User: The target is a DUF7674 domain-containing protein from a Gammaproteobacteria bacterium, possibly just one domain of it.

Target: MITKEEMLNPVLVVSPDFSPVWNKLLNEHLSDGTLPVYVGLTELAKHISELHQNKRSDEIKEVFAIVEQWIAEGDSFVHEAATSGLLEDLQNINIVGAGISLQLKPYLLPETERWWENNLNAWLKWE

Starting nanobody: EVQLVESGGGVVQPGGSLRLSCVASRIIFDGNAMAWYRQTPGNQRDWLATILPSGYAFYADSVKGRFTVSRDNAKNTVYLQMNSLRPEDTALYYCRDLNYNYWGQGTLVTVSS

In silico complex, binder last:
Amino acid sequence: MITKEEMLNPVLVVSPDFSPVWNKLLNEHLSDGTLPVYVGLTELAKHISELHQNKRSDEIKEVFAIVEQWIAEGDSFVHEAATSGLLEDLQNINIVGAGISLQLKPYLLPETERWWENNLNAWLKWE
Amino acid sequence: EVQLVESGGGVVQPGGSLRLSCVASRIIFDGNAMAWYRQTPGNQRDWLATILPSGYAFYADSVKGRFTVSRDNAKNTVYLQMNSLRPEDTALYYCRDLNYNYWGQGTLVTVSS
């Protein structure tokens, strides 16, 4: 299973411009010994929005293939971080901006799309 | 429509090696993520490896270091190189297209003396 210690490594390979952001977060948390996964995923949501604005669609495809593996083959922490962390950030207009959420839907693979829609349906039921 | 055809299975001795192939008829070429699974009698289908369009690979802990997944996008083909085979690797091996959730028919690997 994919663990929290390794989950972001493939992102650094397929989208190297994310490396400075992630390394900065790691450095900021060296003294407390924590791995800042949820904050890192919020920064990843912003990074995905920037990739979209710059039309770097091949990188977005690779990142969403990674997210699919987090949901399908991640441990319980990784699964929850992907579904309740990253996907919710991508649906939040205050994080990625208005209109981005709809434009990302074509990149979603089957398990990612299922949880994306599940999150939206749960939110709408609350009205 | 996608058809996936696995090949390269057979009988090998413990410690031996095999290379499996999975040829896709069309859609793998458009940047699909591909995966290998295996199934033993008794009905667990176990994930083994996934390969991204870029060639980045993920492995299950049970095969990490022994199996290598690779792809040749020009031939619409994904490979599974299996080294240091053990009797417990005996299974029906499937490839899967993760974008369309399609499966091949499988290729049998038997590891026995």

Where is the site?

Advisor: On a mostly helical surface, where target P10, V13, A65, I66 and L109 lie alongside the polar E62, Q69 and E73. Numbering is sequential along each chain, not by an antibody scheme. Every structure and outcome here is a model's prediction, unverified by experiment.

User: Binder N99, in CDR3, rests against target L109. In what direction, if any, would N99→T move binding?

Advisor: Downward, by prediction. The model cannot place this candidate reliably; branched threonine may fit poorly beside L109.

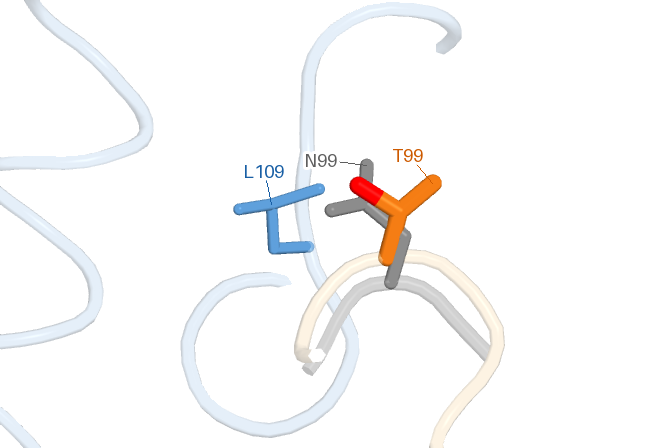
N99→T near target L109, with the old side chain gray, the new one orange and target residues blue. Dashes in these pictures mark polar contacts in a single prediction; the text goes by what most predictions agree on, which may be fewer bonds.

User: Binder N32, in CDR1, makes no lasting target contact. Does binding get worse or better with N32→L?

Advisor: Much worse, most likely, with no dependable pose. Contacts don't explain it; perhaps asparagine supports the loop's shape.

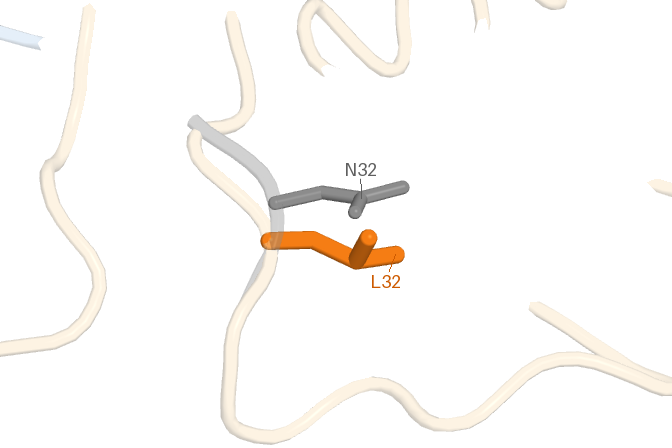
N32→L, with no target residue close enough to draw.

User: Binder Y56, in CDR2, lies against target P10 and V13. Is binding better after Y56→E, or not?

Advisor: Not. It's predicted to be far worse, and the pose becomes uncertain. A charge probably suits that nonpolar patch badly.

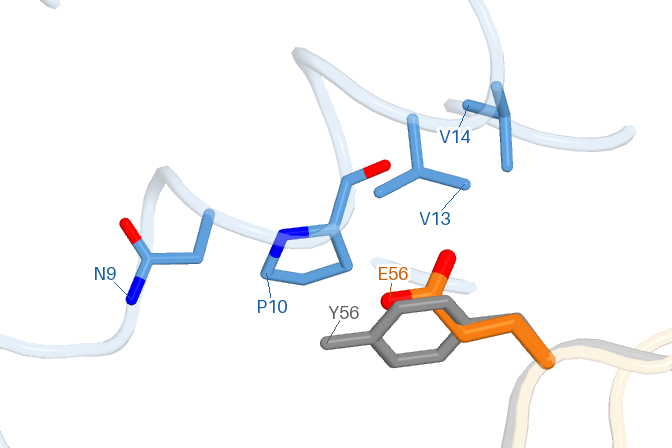
Y56→E laid onto the earlier pose, near target P10, V13 and V14.

User: Binder D30, in CDR1, has no consistent contact. Which way, if any, would D30→E move binding?

Advisor: No direction; predicted binding stays about put. Glutamate keeps the charge and finds no steady partner either. The starting design remains the running best.

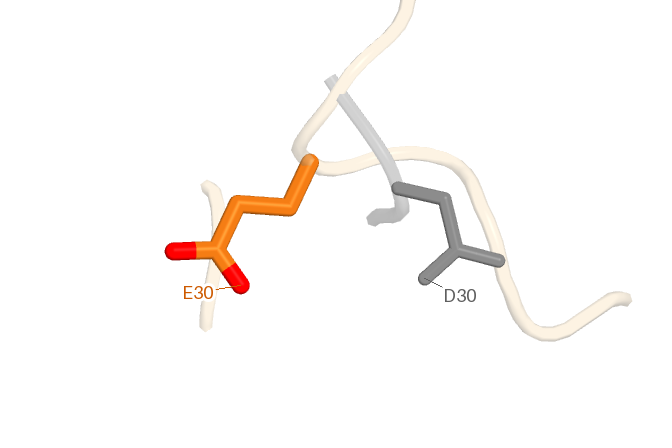
D30→E, with the old binder laid onto the new pose and no target residue nearby.

User: Back to binder N99, beside target L109. Is binding worse or better with N99→G?

Advisor: Far worse, most likely, and no trustworthy pose emerges. Glycine removes the side chain that meets L109 and may loosen CDR3.

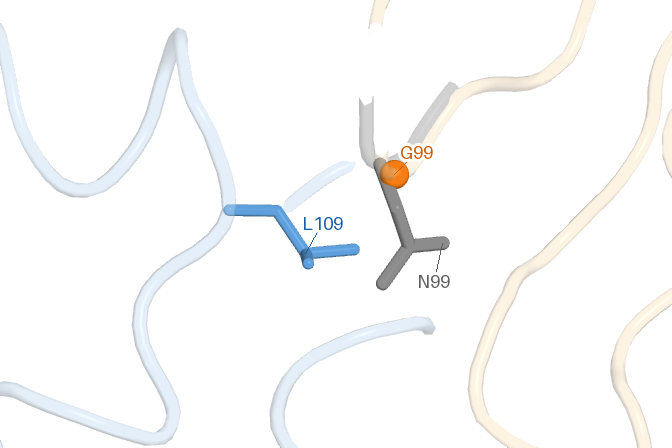
N99→G laid onto the earlier pose, near target L109.

User: Is binding better after Y56→V, replacing the binder's ring against target P10 and V13, or not?

Advisor: Not. It's worse in the prediction, with the placement in doubt. Valine is nonpolar, but in this design it may be too short to replace the ring's contacts.

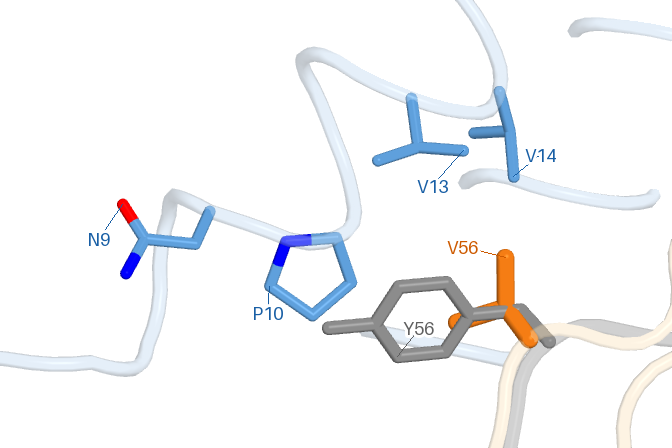
Y56→V near target P10, V13 and V14.

User: Binder S54, in CDR2, hydrogen-bonds to target E62 through side chain and backbone. In what direction would S54→D move binding?

Advisor: Sharply downward, the model predicts, and it settles on no pose. Aspartate probably repels E62, to which serine could donate a hydrogen bond.

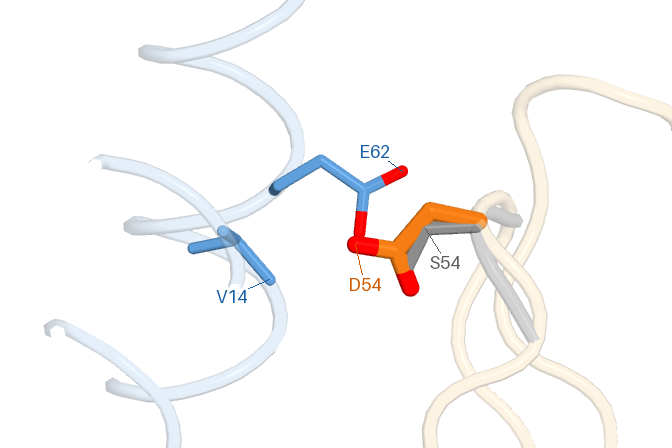
S54→D laid onto the earlier pose, near target V14 and E62.

User: Can you tell me whether binding gets worse or better with Y56→I, again at the binder's contact with target P10 and V13?

Advisor: Much worse, most likely. The candidate has no reliable placement, which suggests that being hydrophobic isn't enough here and shape matters too.

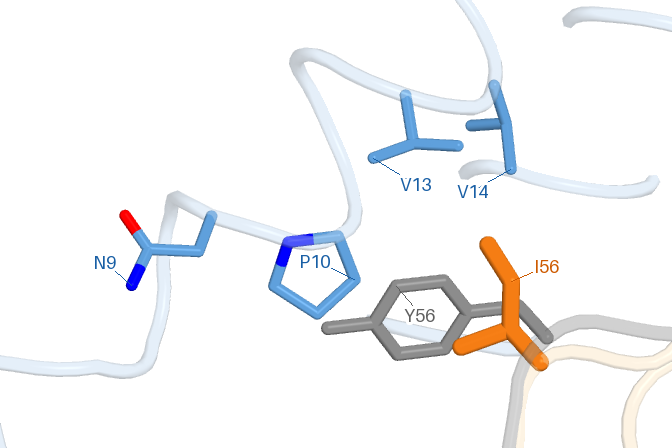
Y56→I near target P10, V13 and V14.

User: Binder F58, in CDR2, touches target I2, P10, I66 and Q69. Is binding better after F58→M, or not?

Advisor: Better, yes, as predicted, and this becomes the running best. M58 keeps P10 and Q69. Elsewhere, binder Y37 gains a hydrogen bond to target E73, binder K64 a salt bridge with target E6, and binder L98 a contact with target Q69. Flexible methionine may let the nanobody settle in a way the rigid ring prevents.

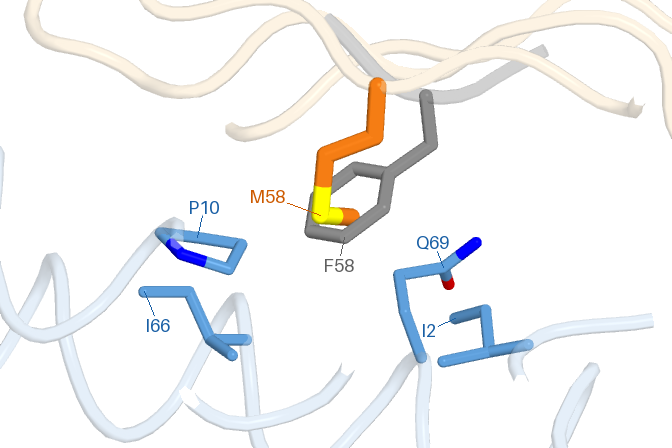
F58→M among target I2, P10, I66 and Q69.

User: With M58 carried forward, take binder L52, in CDR2 against target A65 and I66. Which way would L52→F move binding?

Advisor: Downward, in the model. F52 keeps both contacts and adds Q69, while binder G31 gains a backbone hydrogen bond to target K61. But binder M58 trades Q69 for I2, and binder N101 loses target P110. The larger ring seems to disturb the surrounding fit.

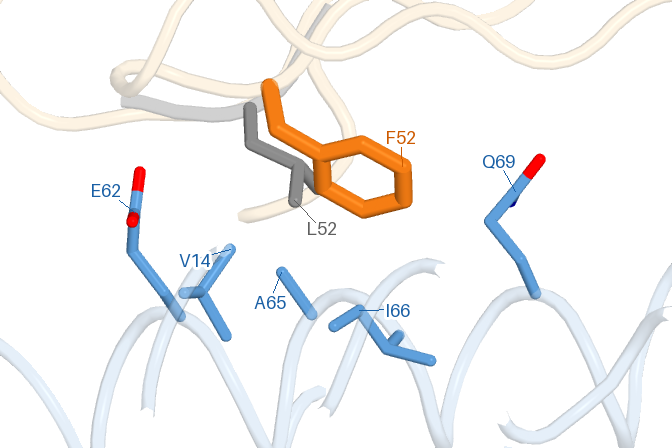
L52→F near target A65, I66 and Q69.

User: Binder S54 still nestles against target E62 and hydrogen-bonds to it. Is binding worse or better with S54→Y?

Advisor: Far worse, most likely, leaving no credible pose. Tyrosine has a hydroxyl too, but probably holds it too far out to replace serine's.

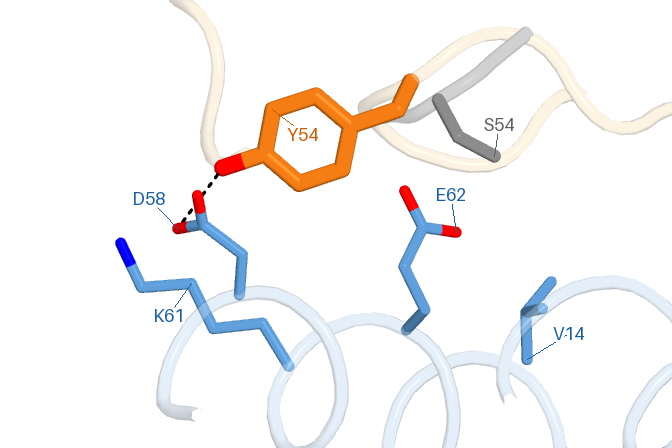
S54→Y near target K61 and E62.

User: Is binding better after Y56→D, or not? The binder's tyrosine still covers target P10 and V13.

Advisor: Not. It's expected to be worse. The nanobody adopts a different pose, with D56 near the like charge of target E28. As with glutamate, the nonpolar patch seems to disfavor an acid.

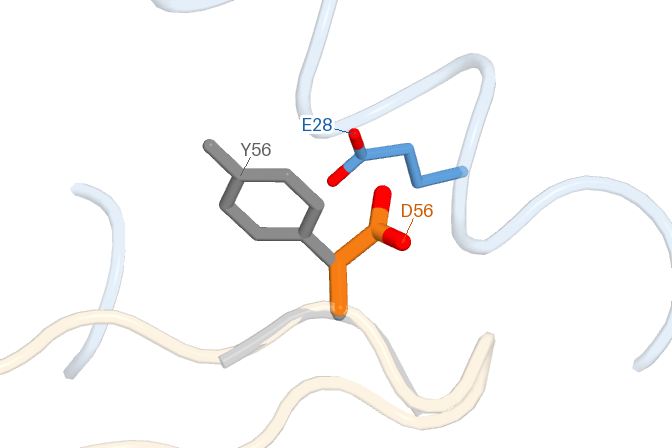
Y56→D near target E28, with the old binder laid onto the new pose.

User: Binder N101, in CDR3, touches target P110. In what direction, if any, would N101→L move binding?

Advisor: Downward, by prediction. Leucine still touches P110, so the contacts don't account for the drop.

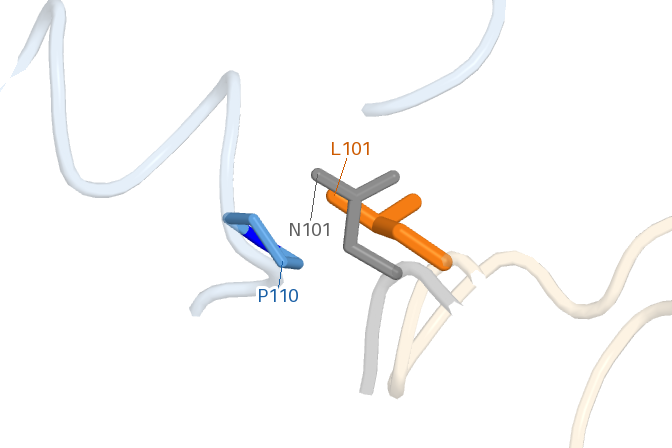
N101→L beside target P110.

User: Does binding get worse or better with Y56→W, a larger binder ring at target P10 and V13?

Advisor: Much worse, most likely. The model cannot dock it with confidence; the double ring may be too bulky for this spot.

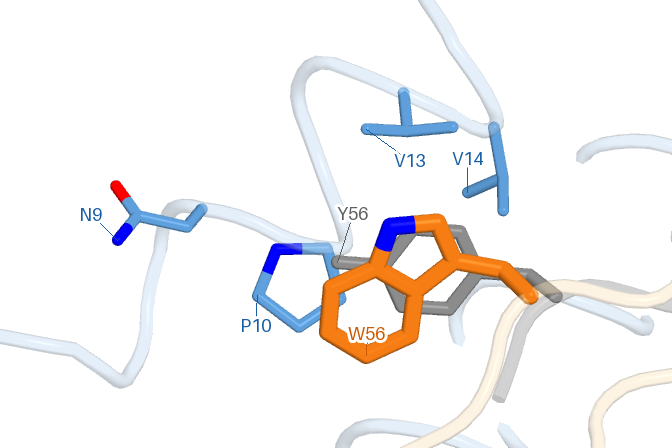
Y56→W near target P10, V13 and V14.

User: Binder L52 sits on target A65 and I66. Is binding better after L52→P, or not?

Advisor: Not. The prediction is far worse, without a settled pose. Proline gives up leucine's reach and may distort CDR2, which carries much of the interface.

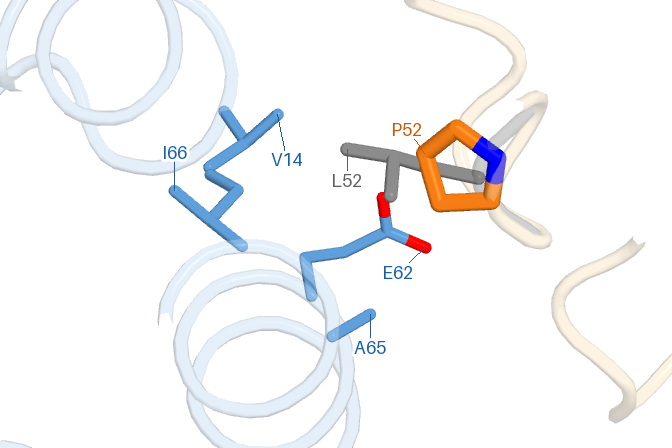
L52→P laid onto the earlier pose, near target A65 and I66.

User: Binder L98, in CDR3, leans on target Q69. Which way would L98→T move binding?

Advisor: Steeply downward, the model says, and the placement turns unreliable. Shorter, more polar threonine probably cannot cover Q69 as leucine does.

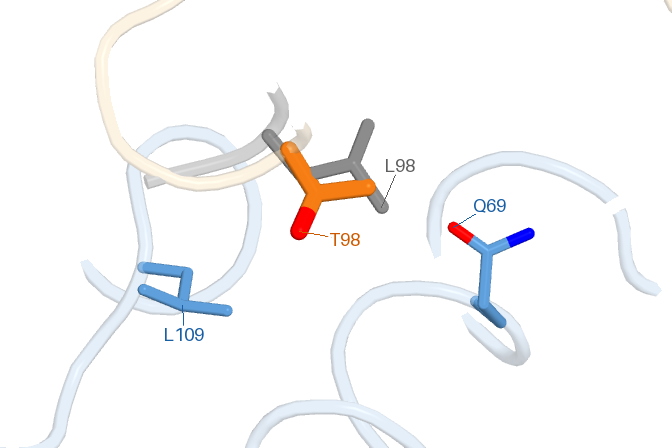
L98→T near target Q69 and L109.

User: Binder Y56 touches target P10 and V13. Is binding worse or better with Y56→V, now that M58 is present?

Advisor: Better, most likely, and this becomes the running best. V56 contacts V13 and V14 instead, though binder N101 loses target P110. The same swap is predicted to hurt alongside F58, so its value depends on that neighbor. Methionine may allow a seating in which compact valine meets the target's two valines.

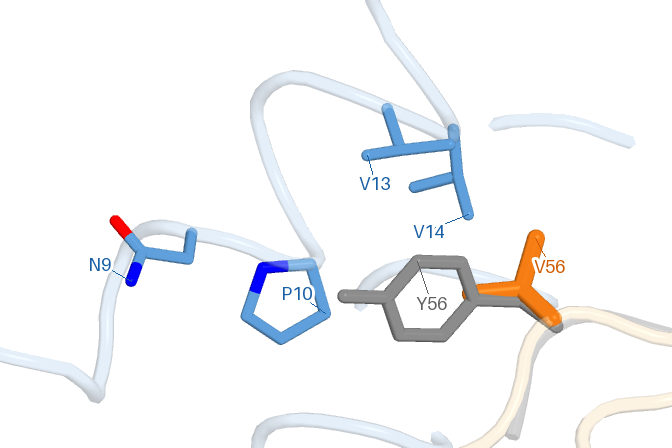
Y56→V near target P10, V13 and V14.

User: With V56 and M58 kept, binder P53, in CDR2, rests on target E62. Is binding better after P53→S, or not?

Advisor: Not. It's predicted to be worse, although S53 hydrogen-bonds to E62 and binder L52 now touches E62 too. Proline's stiffening of the loop may be worth more than the added bond.

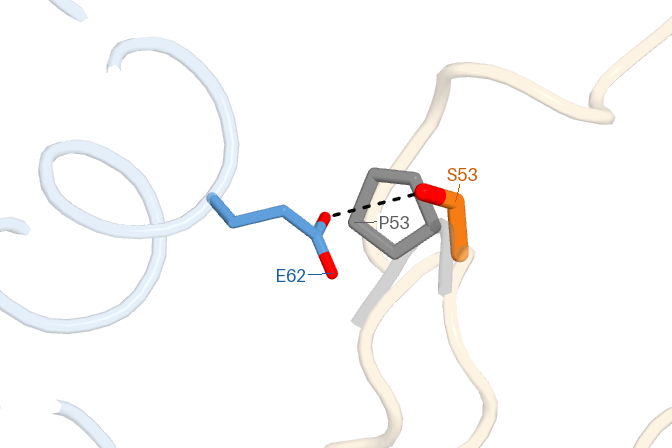
P53→S beside target E62.

User: Binder A33, in CDR1, only grazes target A65. In what direction, if any, would A33→M move binding?

Advisor: Far downward, by prediction. M33 reaches A65 and L109, but the pose shifts. Binder P53 loses target E62, S54 loses its backbone bond to it, and V56 loses target V13. The longer side chain probably levers CDR2 out of place.

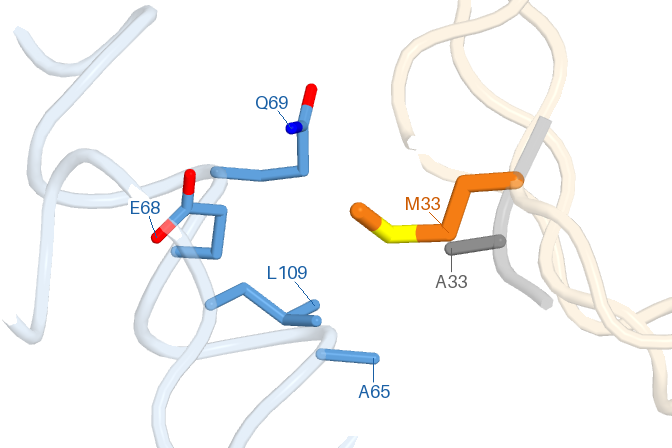
A33→M near target A65, Q69 and L109.

User: Which design is best overall?

Advisor: The one carrying F58→M and Y56→V. It is predicted to bind far better than the start, with moderate confidence in its interface.

Final design: EVQLVESGGGVVQPGGSLRLSCVASRIIFDGNAMAWYRQTPGNQRDWLATILPSGVAMYADSVKGRFTVSRDNAKNTVYLQMNSLRPEDTALYYCRDLNYNYWGQGTLVTVSS

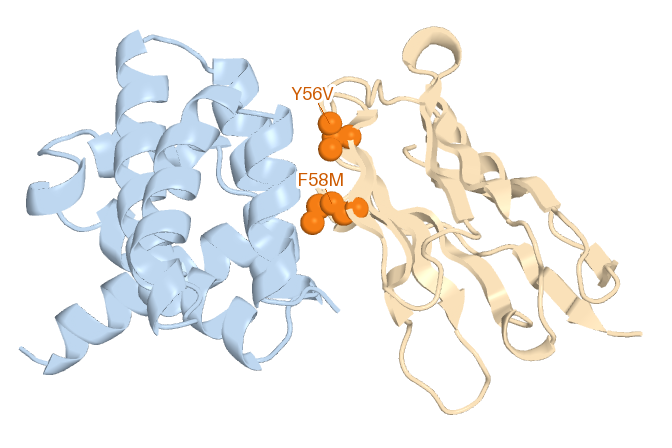
The final complex, target pale blue and binder pale orange, with the changed side chains as orange spheres.

User: So what does this target want from a binder?

Advisor: The predictions favor a snug CDR2 with modestly sized side chains. Binder L52 covers target A65 and I66, while rigid P53 and the small hydrogen-bond donor S54 hold target E62. Flexible M58 spans target I2, P10, I66 and Q69 in the final model. Compact, nonpolar V56 suits target V13 and V14, but is favored only alongside M58.

Around that core, binder T50 hydrogen-bonds to target Q69 and L98 lies against it, while N99 meets target L109. In the framework, binder Y37 hydrogen-bonds to target E73, W47 touches target I2 and E73, and K64 pairs with target E6, though binder D61 puts a like charge near E6. The roles of T50 and these framework residues rest on modelled contacts alone.

The predictions disfavor acids at binder 54 and 56, extra bulk at 33, 52, 54 and 56, and proline at 52. They also favor keeping P53, L98 and the asparagines at 32, 99 and 101. A new contact seems to be of little use when it unseats the existing ones.